# Variants of a minibinder against a bacterial DUF6876 domain-containing protein

The target is a DUF6876 domain-containing protein from bacteria.

Target sequence: MSDLLPIASRNQYTDGVQYLAEHGEAYWLIDAIASWQTDPRVSQDAMLQQFQFWTLTVNDDHSARLVCERDEGNVALTQDIPFTDFPLKRVKLYFQNGVVLLPSEY

Starting binder: QKIHSIGSSSKYLLVLKLIFKYLAKYFSKELYREIQKLINKVYKSDSEKEKEEITNIMKDKILKALASQ

Structure prediction before any mutation:
């Protein structure tokens, strides 16, 4: 039955995010952000439906933490990432209107 | 500026949900790394048939890992 399952995701990403994903082998990060969009902690949060701040922080042991914030450091969720080869210690991405974008593209 | 679509099939979205909602509890770091590489291949592929094949590979790896719990 459910209309919640069958439709294609319309989540998208910009050329700048594509460049980041290609050069950091980080398409998984885009997918991780997209995968949260149907979770009630995100879909039922009025602030997160307006704008989302996403930060990935990579530790020296190659583990990482993905954090979603509503605004002003207001943490809504965190996700532990057991391993990543992502080459930067930290990256910020935004999500708005179904699109993952760089802060510089806002 | 171009906008690019994230994977559109319902199967792919379900596989992503399994990966990211259950990963840390049940998957080795090696399996997680393999899945990350397979996701990259999906995005880099120009073939919908190849994307579907990779999606099935990811699904099978996830199911095997869950069954071994």
């Amino acid at each position: 039955m459910s209309d919640l399952l069958p439709i294609a995701s319309r989540n998208q990403y910009t050329d700048g995010v594509q460049y980041l994903a290609e050069h950091g082998e980080a398409y998984w990060l885009i997918d991780a952000i997209a995968s949260w969009q149907t979770d009630p902690r995100v879909s039922q949060d009025a602030m997160l439906q307006q704008f989302q701040f996403w930060t990935l922080t990579v530790n020296d042991d190659h583990s990482a933490r993905l954090v979603c914030e509503r605004d002003e450091g207001n943490v809504a969720l965190t996700q532990d990432i057991p391993f990543t080869d992502f080459p930067l210690k930290r990256v910020k991405l935004y999500f708005q209107n179904g699109v993952v974008l760089l802060p510089s593209e806002y | 500026q171009k906008i690019h679509s994230i994977g559109s099939s319902s199967k792919y979205l379900l596989v992503l949900k399994l990966i990211f909602k259950y990963l840390a509890k049940y998957f080795s770091k090696e399996l997680y790394r393999e899945i990350q590489k397979l996701i990259n291949k999906v995005y880099k592929s120009d073939s919908e048939k190849e994307k579907e094949e990779i999606t099935n590979i990811m699904k099978d790896k996830i199911l095997k890992a869950l069954a071994s719990q």

All structures and outcomes described here are computed predictions rather than laboratory measurements.

## K2H/K21E/R33H

In the starting binder, the first working design, K2 hydrogen-bonds through its backbone to target D15, while K21 and R33 form salt bridges with target D39 and D85. K2H/K21E/R33H is predicted to impair binding. H2 keeps the backbone bonds. E21 pairs with target R41 but sits near D39, and H33 hydrogen-bonds to target D85 without a salt bridge. Poorer charge matching may explain the loss.

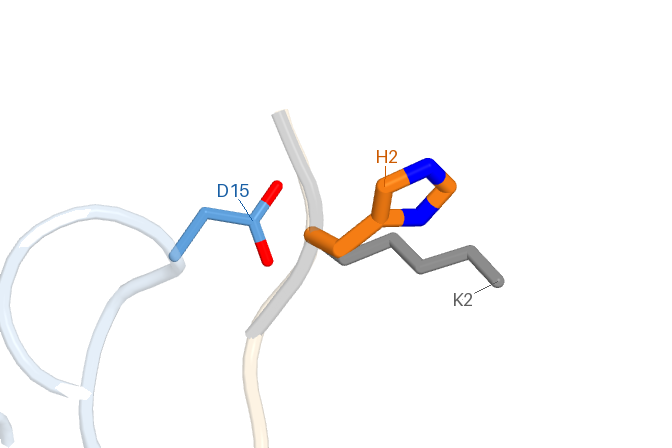
K2H beside target D15, with the old side chain gray, the new one orange and target residues blue. In every panel, a dashed line is a polar contact in that particular model; the discussion ignores those that don't recur across predictions.

## L13A/Y43L

Binder L13 grazes target I7 and A8, while Y43 lies against target Y13, Y27 and D31 and hydrogen-bonds to the last. With these changes, binding is expected to fall sharply. A13 makes no lasting contact, L43 misses target Y13, and target D31 loses its hydrogen bonds from binder positions 12 and 43. Leaving that carboxylate without these partners is probably costly.

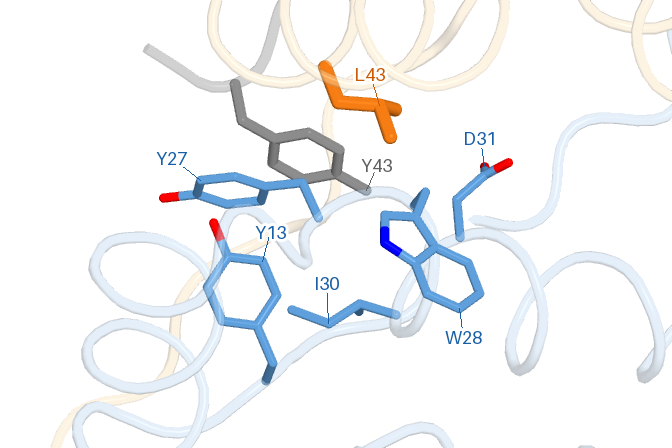
Y43L with target Y13, Y27 and D31.

## Y43I

This variant changes only binder Y43, the partner of target Y13, Y27 and D31. The result is predicted to be a far looser binder than the working design. No reliable pose emerges, so its contacts are unknown. Isoleucine presumably cannot replace the tyrosine's long aromatic side chain and hydroxyl.

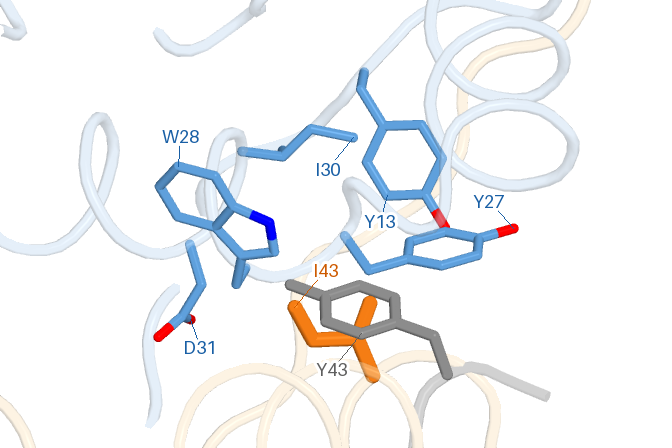
Y43I with target Y13, Y27 and D31.

## Y12K/L16H/Q36M

Binder Y12 and L16 touch target D31, Y12 with a hydrogen bond, while Q36 rests on target W28 and bonds to the F83 backbone. With Y12K/L16H/Q36M, computed binding comes out much weaker. The binder cannot be placed with confidence, and the loss cannot be assigned to any one change.

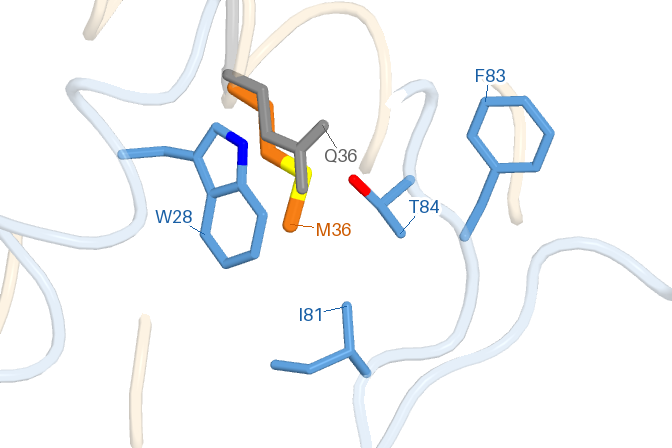
Q36M with target W28, I81, F83 and T84.

## L16F/F20Y/R33P

Binder L16 meets target D31, F20 spans target W28, D31, A32 and S35, and R33 engages target F83 and D85. In the prediction, L16F/F20Y/R33P seems to hurt binding badly. F16 now touches target A32, Y20 moves to target W36 and Q79, and the D85 salt bridge disappears. Proline may also distort the binder's second helix, where K29 and Y32 lose target F83.

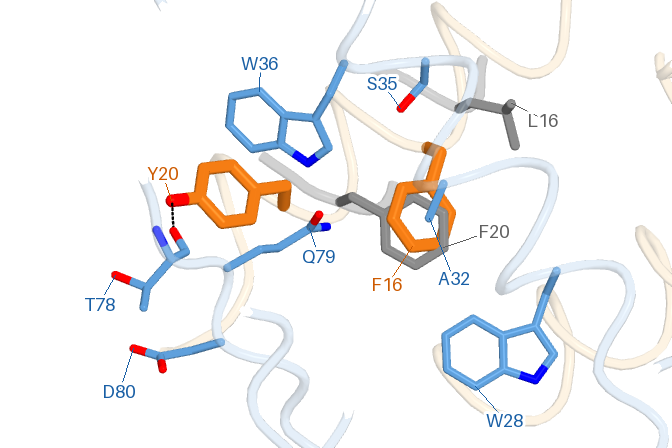
F20Y and L16F near target A32, W36 and Q79, with the old binder laid onto the new pose.

## Q1F/L23G

Binder Q1 only brushes target T14, D15 and E105, and L23, in the first helix, has no consistent contact. Q1F/L23G is predicted to improve binding. F1 settles against target E105 and G23 skims target P82, although binder F20 loses target W28 and binder Y32 loses target F83. Added terminal packing or reduced bulk at position 23 could be responsible. This variant becomes the working design.

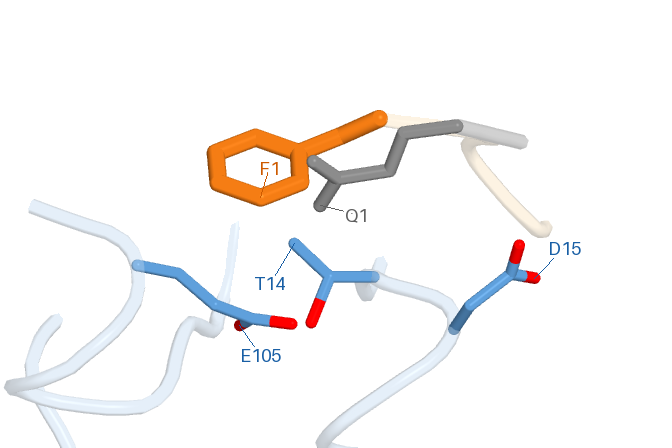
Q1F with target T14, D15 and E105.

## S5L/K17F/I39M

Binder S5, on the short strand, lightly touches target R10 through Y13; K17 grazes target T38, and I39 sits against target Y27 and W28. Once these changes are made, binding is expected to decrease. L5 meets target Q12, F17 finds no steady partner, and M39 trades target Y27 for D31. Methionine may fit this aromatic patch less well than isoleucine.

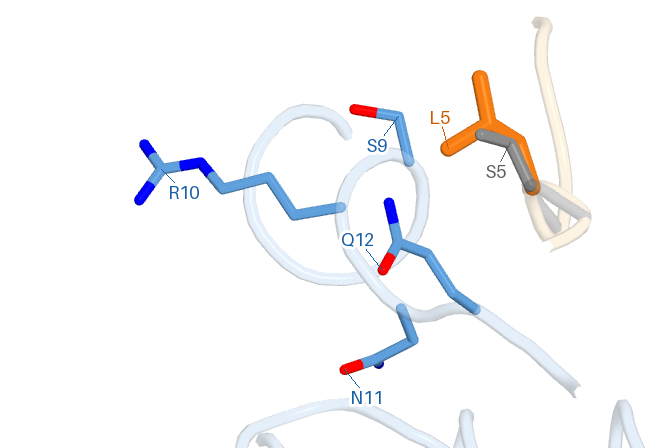
S5L with target S9, R10, N11 and Q12.

## K2R/S8N/Y12L

Binder K2 pairs with the backbone of target D15, S8 brushes target R10, and Y12 hydrogen-bonds to target D31. The variant is modelled as a looser binder than the working design. R2 keeps the pairing and N8 bonds to target R10 and D31, but L12 scarcely reaches that aspartate. The new bonds apparently fail to offset the losses, which include binder H4's bond to target Q18.

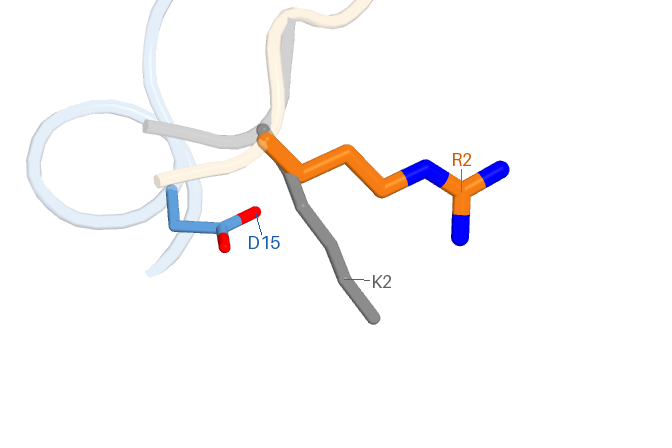
K2R beside target D15.

## L16G/I39V

Binder L16 rests on target D31, and I39 on target Y27 and W28. With L16G/I39V, predicted binding comes out weaker. The binder shifts: G16 makes only glancing contact, V39 exchanges target Y27 for D31, and binder Y12 loses its bond to that aspartate. The larger side chains may help hold the helices in position.

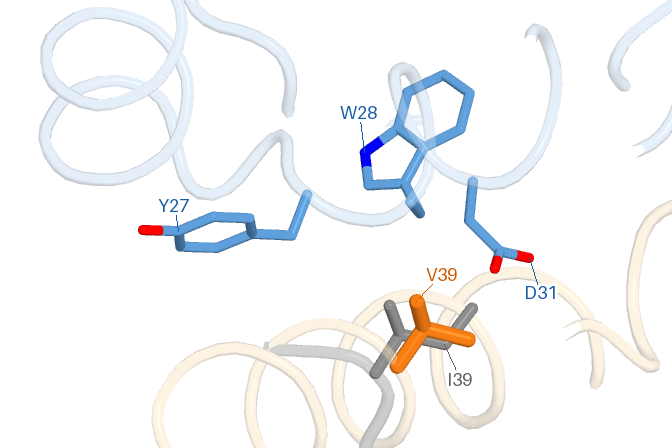
I39V with target Y27, W28 and D31.

## F20K

Binder F20, in the first helix, lies against target D31 and A32, with a backbone hydrogen bond to target Q79. F20K seems to help predicted binding. K20 runs along target S35 and W36 and forms a salt bridge with D39, while binder Q36 gains a bond to target T84. Lysine probably suits this site because its aliphatic stem can pack while its amine reaches the acid, despite the nearby positive charge of target R41. The change is carried forward.

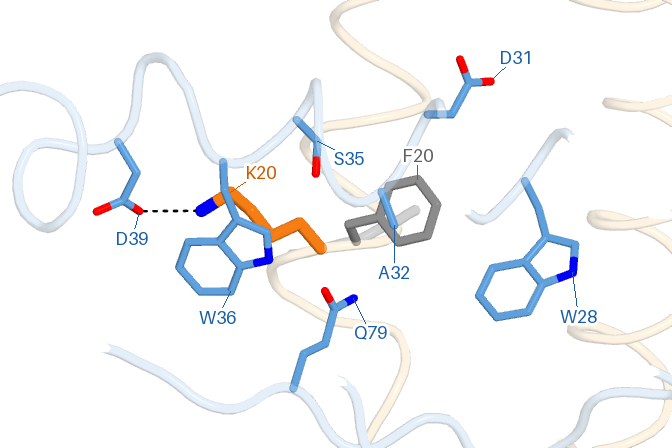
F20K with target D31, A32, S35, W36 and D39.

## Y32L/Q36L/Y43T

Along the binder's second helix, Y32 covers target I81 and P82, Q36 hydrogen-bonds to target F83 and T84, and Y43 to target N11 and D31. Y32L/Q36L/Y43T is predicted to impair binding severely. The pose is too uncertain to read. Given Y43I, losing that tyrosine could suffice, and L36 also lacks glutamine's hydrogen-bonding amide.

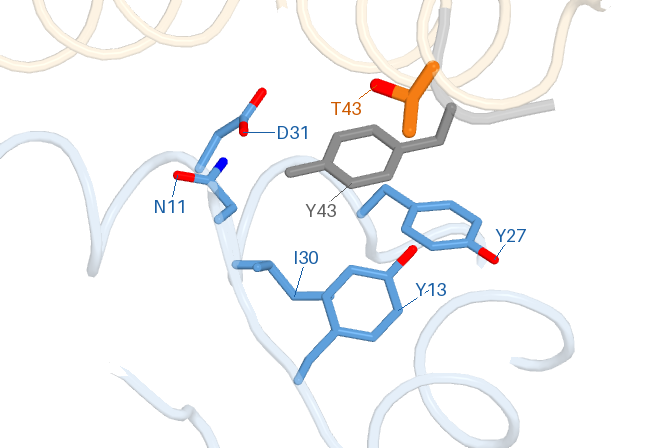
Y43T laid onto the earlier design's pose, with target N11, Y13, Y27 and D31.

## S10P

Binder S10, early in the first helix, has no lasting contact with the target. With S10P, binding is expected to stay about level. P10 likewise stays clear of the target, and proline is often tolerated near the start of a helix. The working design keeps serine.

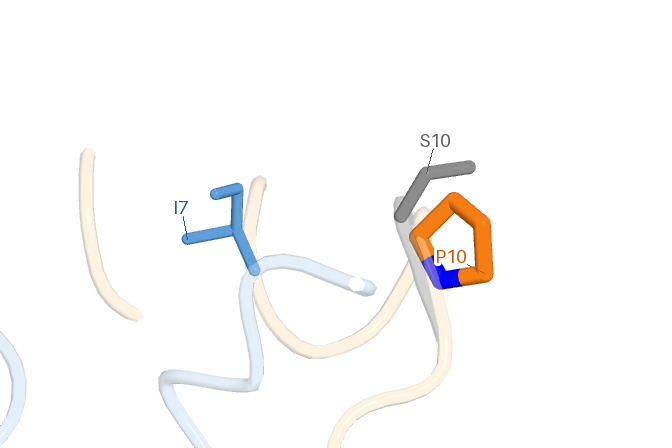
S10P with target I7.

## K2Y/S8D/R33L

Binder K2 bonds to the backbone of target D15, S8 skims target I7 through S9, and R33 forms a salt bridge with target D85. The resulting binder is predicted to be far looser than the working design. Y2 retains the backbone bond, and D8 only brushes target S9. L33 touches target F83 and D85 but carries no charge. The lost arginine may contribute, even though binder K37 takes up a salt bridge with target D85.

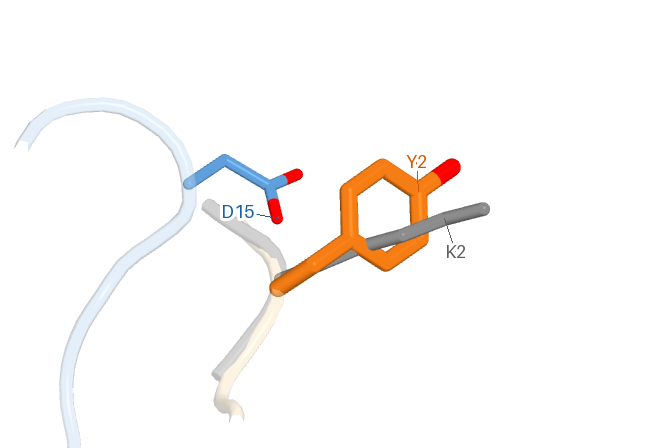
K2Y beside target D15.

## F1Y

Binder F1 lies against target E105. With F1Y, computed binding comes out about equal to that of the working design. Y1 keeps this contact and adds target T14, suggesting that either ring serves here. Phenylalanine is retained.

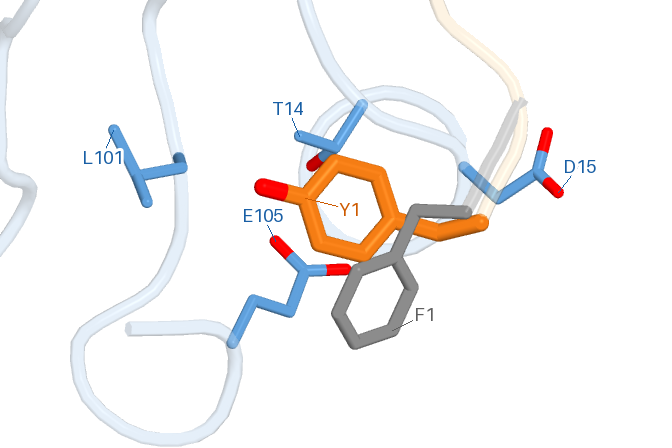
F1Y with target T14, D15, L101 and E105.

## F1R/I3V/Y43F

Binder F1 touches target E105, I3 meets target Q12, T14 and V99, and Y43 hydrogen-bonds to target N11 and D31. As modelled, F1R/I3V/Y43F seems to hurt binding greatly. R1 moves to target T14, and V3 exchanges target V99 for Y13. F43 preserves the ring packing but makes neither hydrogen bond, and binder Y12 also loses its bond to target D31. The hydroxyl therefore appears important, though its effect is not isolated.

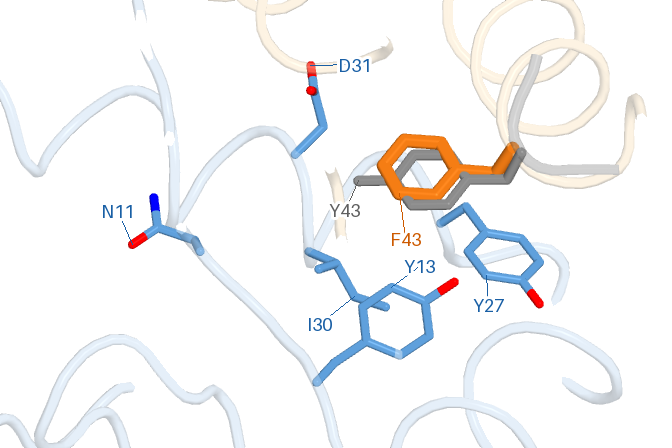
Y43F with target N11, Y13, Y27 and D31.

## G7P/Y32T/K59L

Binder Y32 covers target I81 and P82; G7, in a binder loop, and K59, in its third helix, make no steady contact. G7P/Y32T/K59L is predicted to improve binding. T32 sits against target P82 and F83, binder K29 bonds to the backbone of target P82, and binder L13 reaches target P6. P7 grazes target D31, while L59 remains unengaged. The smaller threonine may let the helix settle, and proline may stiffen the loop. All three changes enter the working design.

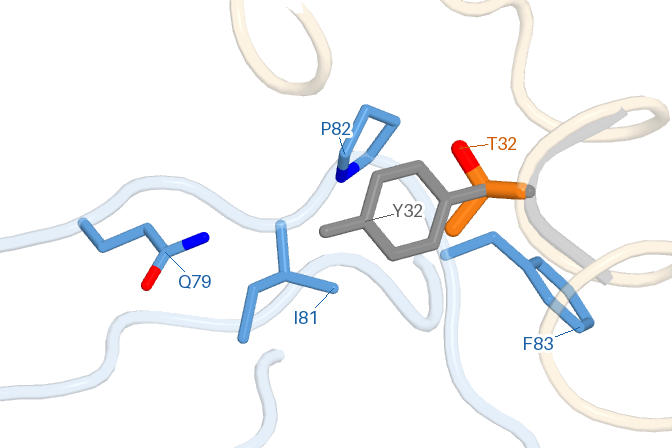
Y32T with target Q79, I81, P82 and F83.

## I3S/R33I/Q36L

Binder I3 touches target Q12 and T14, R33 pairs with target D85, and Q36 bonds to the backbone of target F83. Once these changes are made, binding is expected to drop steeply. S3 hydrogen-bonds to target Q12 but loses T14. I33 and L36 still touch target F83 and W28, respectively, without their predecessors' polar links. Hydrophobic contact alone seems insufficient here.

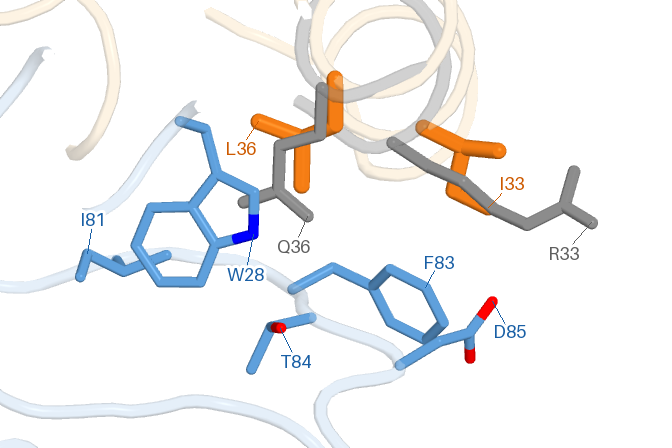
Q36L and R33I with target W28, F83, T84 and D85.

## K2M

Binder K2 now simply rests against target D15. K2M is predicted to bind about as tightly as the working design. M2 makes a backbone-to-backbone bond with that aspartate, suggesting that a positive charge adds little here. Lysine stays.

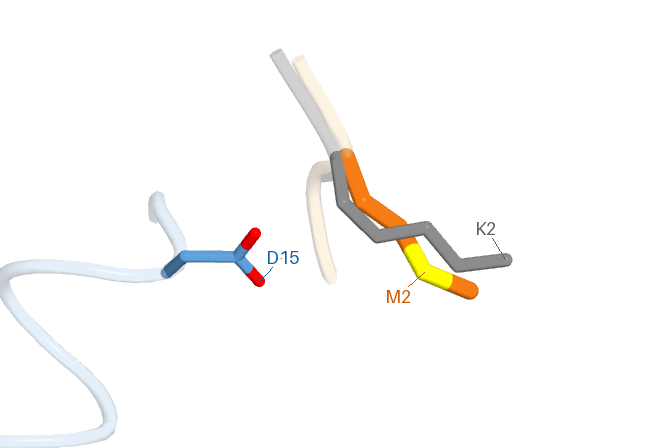
K2M beside target D15.

## L13E/T32R

Binder L13 lies against target P6 and A8, and T32 against target P82 and F83. With L13E/T32R, modelled binding comes out much weaker. E13 has no stable contact, R32 keeps only target P82, and binder K29 loses its hold on that proline. Charged side chains probably suit these nonpolar patches poorly, though either change could dominate.

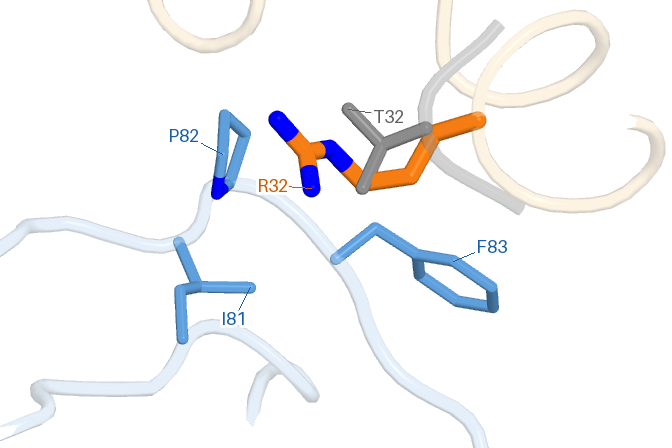
T32R with target I81, P82 and F83.

## Q1F/G7P/F20K/L23G/Y32T/K59L

The best design overall combines these retained changes. It is predicted to bind far better than the starting binder, and its interface is modelled with confidence.

Final binder: FKIHSIPSSSKYLLVLKLIKKYGAKYFSKELTREIQKLINKVYKSDSEKEKEEITNIMLDKILKALASQ

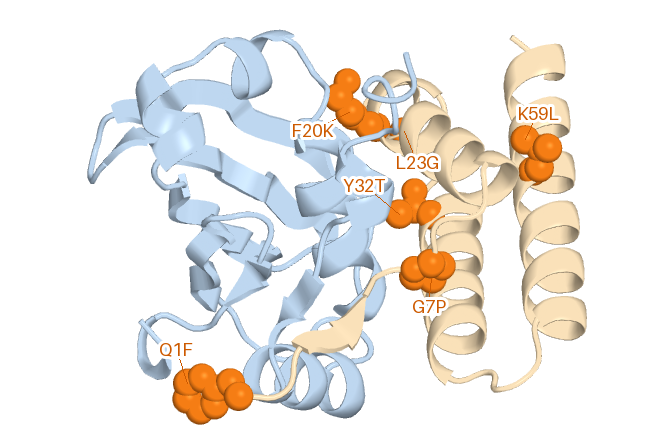
The final complex, with the target pale blue, the binder pale orange and side chains that differ from the start shown as orange spheres.

The predictions favor a binder that surrounds target D31 with hydrogen-bonding tyrosines at positions 12 and 43, supported by L16. The evidence is firmest for Y43, where isoleucine alone causes a large predicted loss. They also favor lysine at position 20, paired with target D39.

Variants with several changes suggest further preferences: arginine at binder position 33 for target D85, glutamine at 36 for target W28 and the F83 backbone, and isoleucine at 39 for target Y27 and W28. Leucine at 13 and a compact threonine at 32 appear to suit the nonpolar patches around target P6 and P82. Binder H4 and I6 pair with the backbone of target Y13 and N11, though neither is varied.

Binder positions 1, 2 and 10 tolerate the single changes tested. The predictions weigh against stripping the polar groups from positions 12, 33, 36 and 43, shrinking 16 and 39 together, charging 13 and 32 together, or placing proline within the second helix.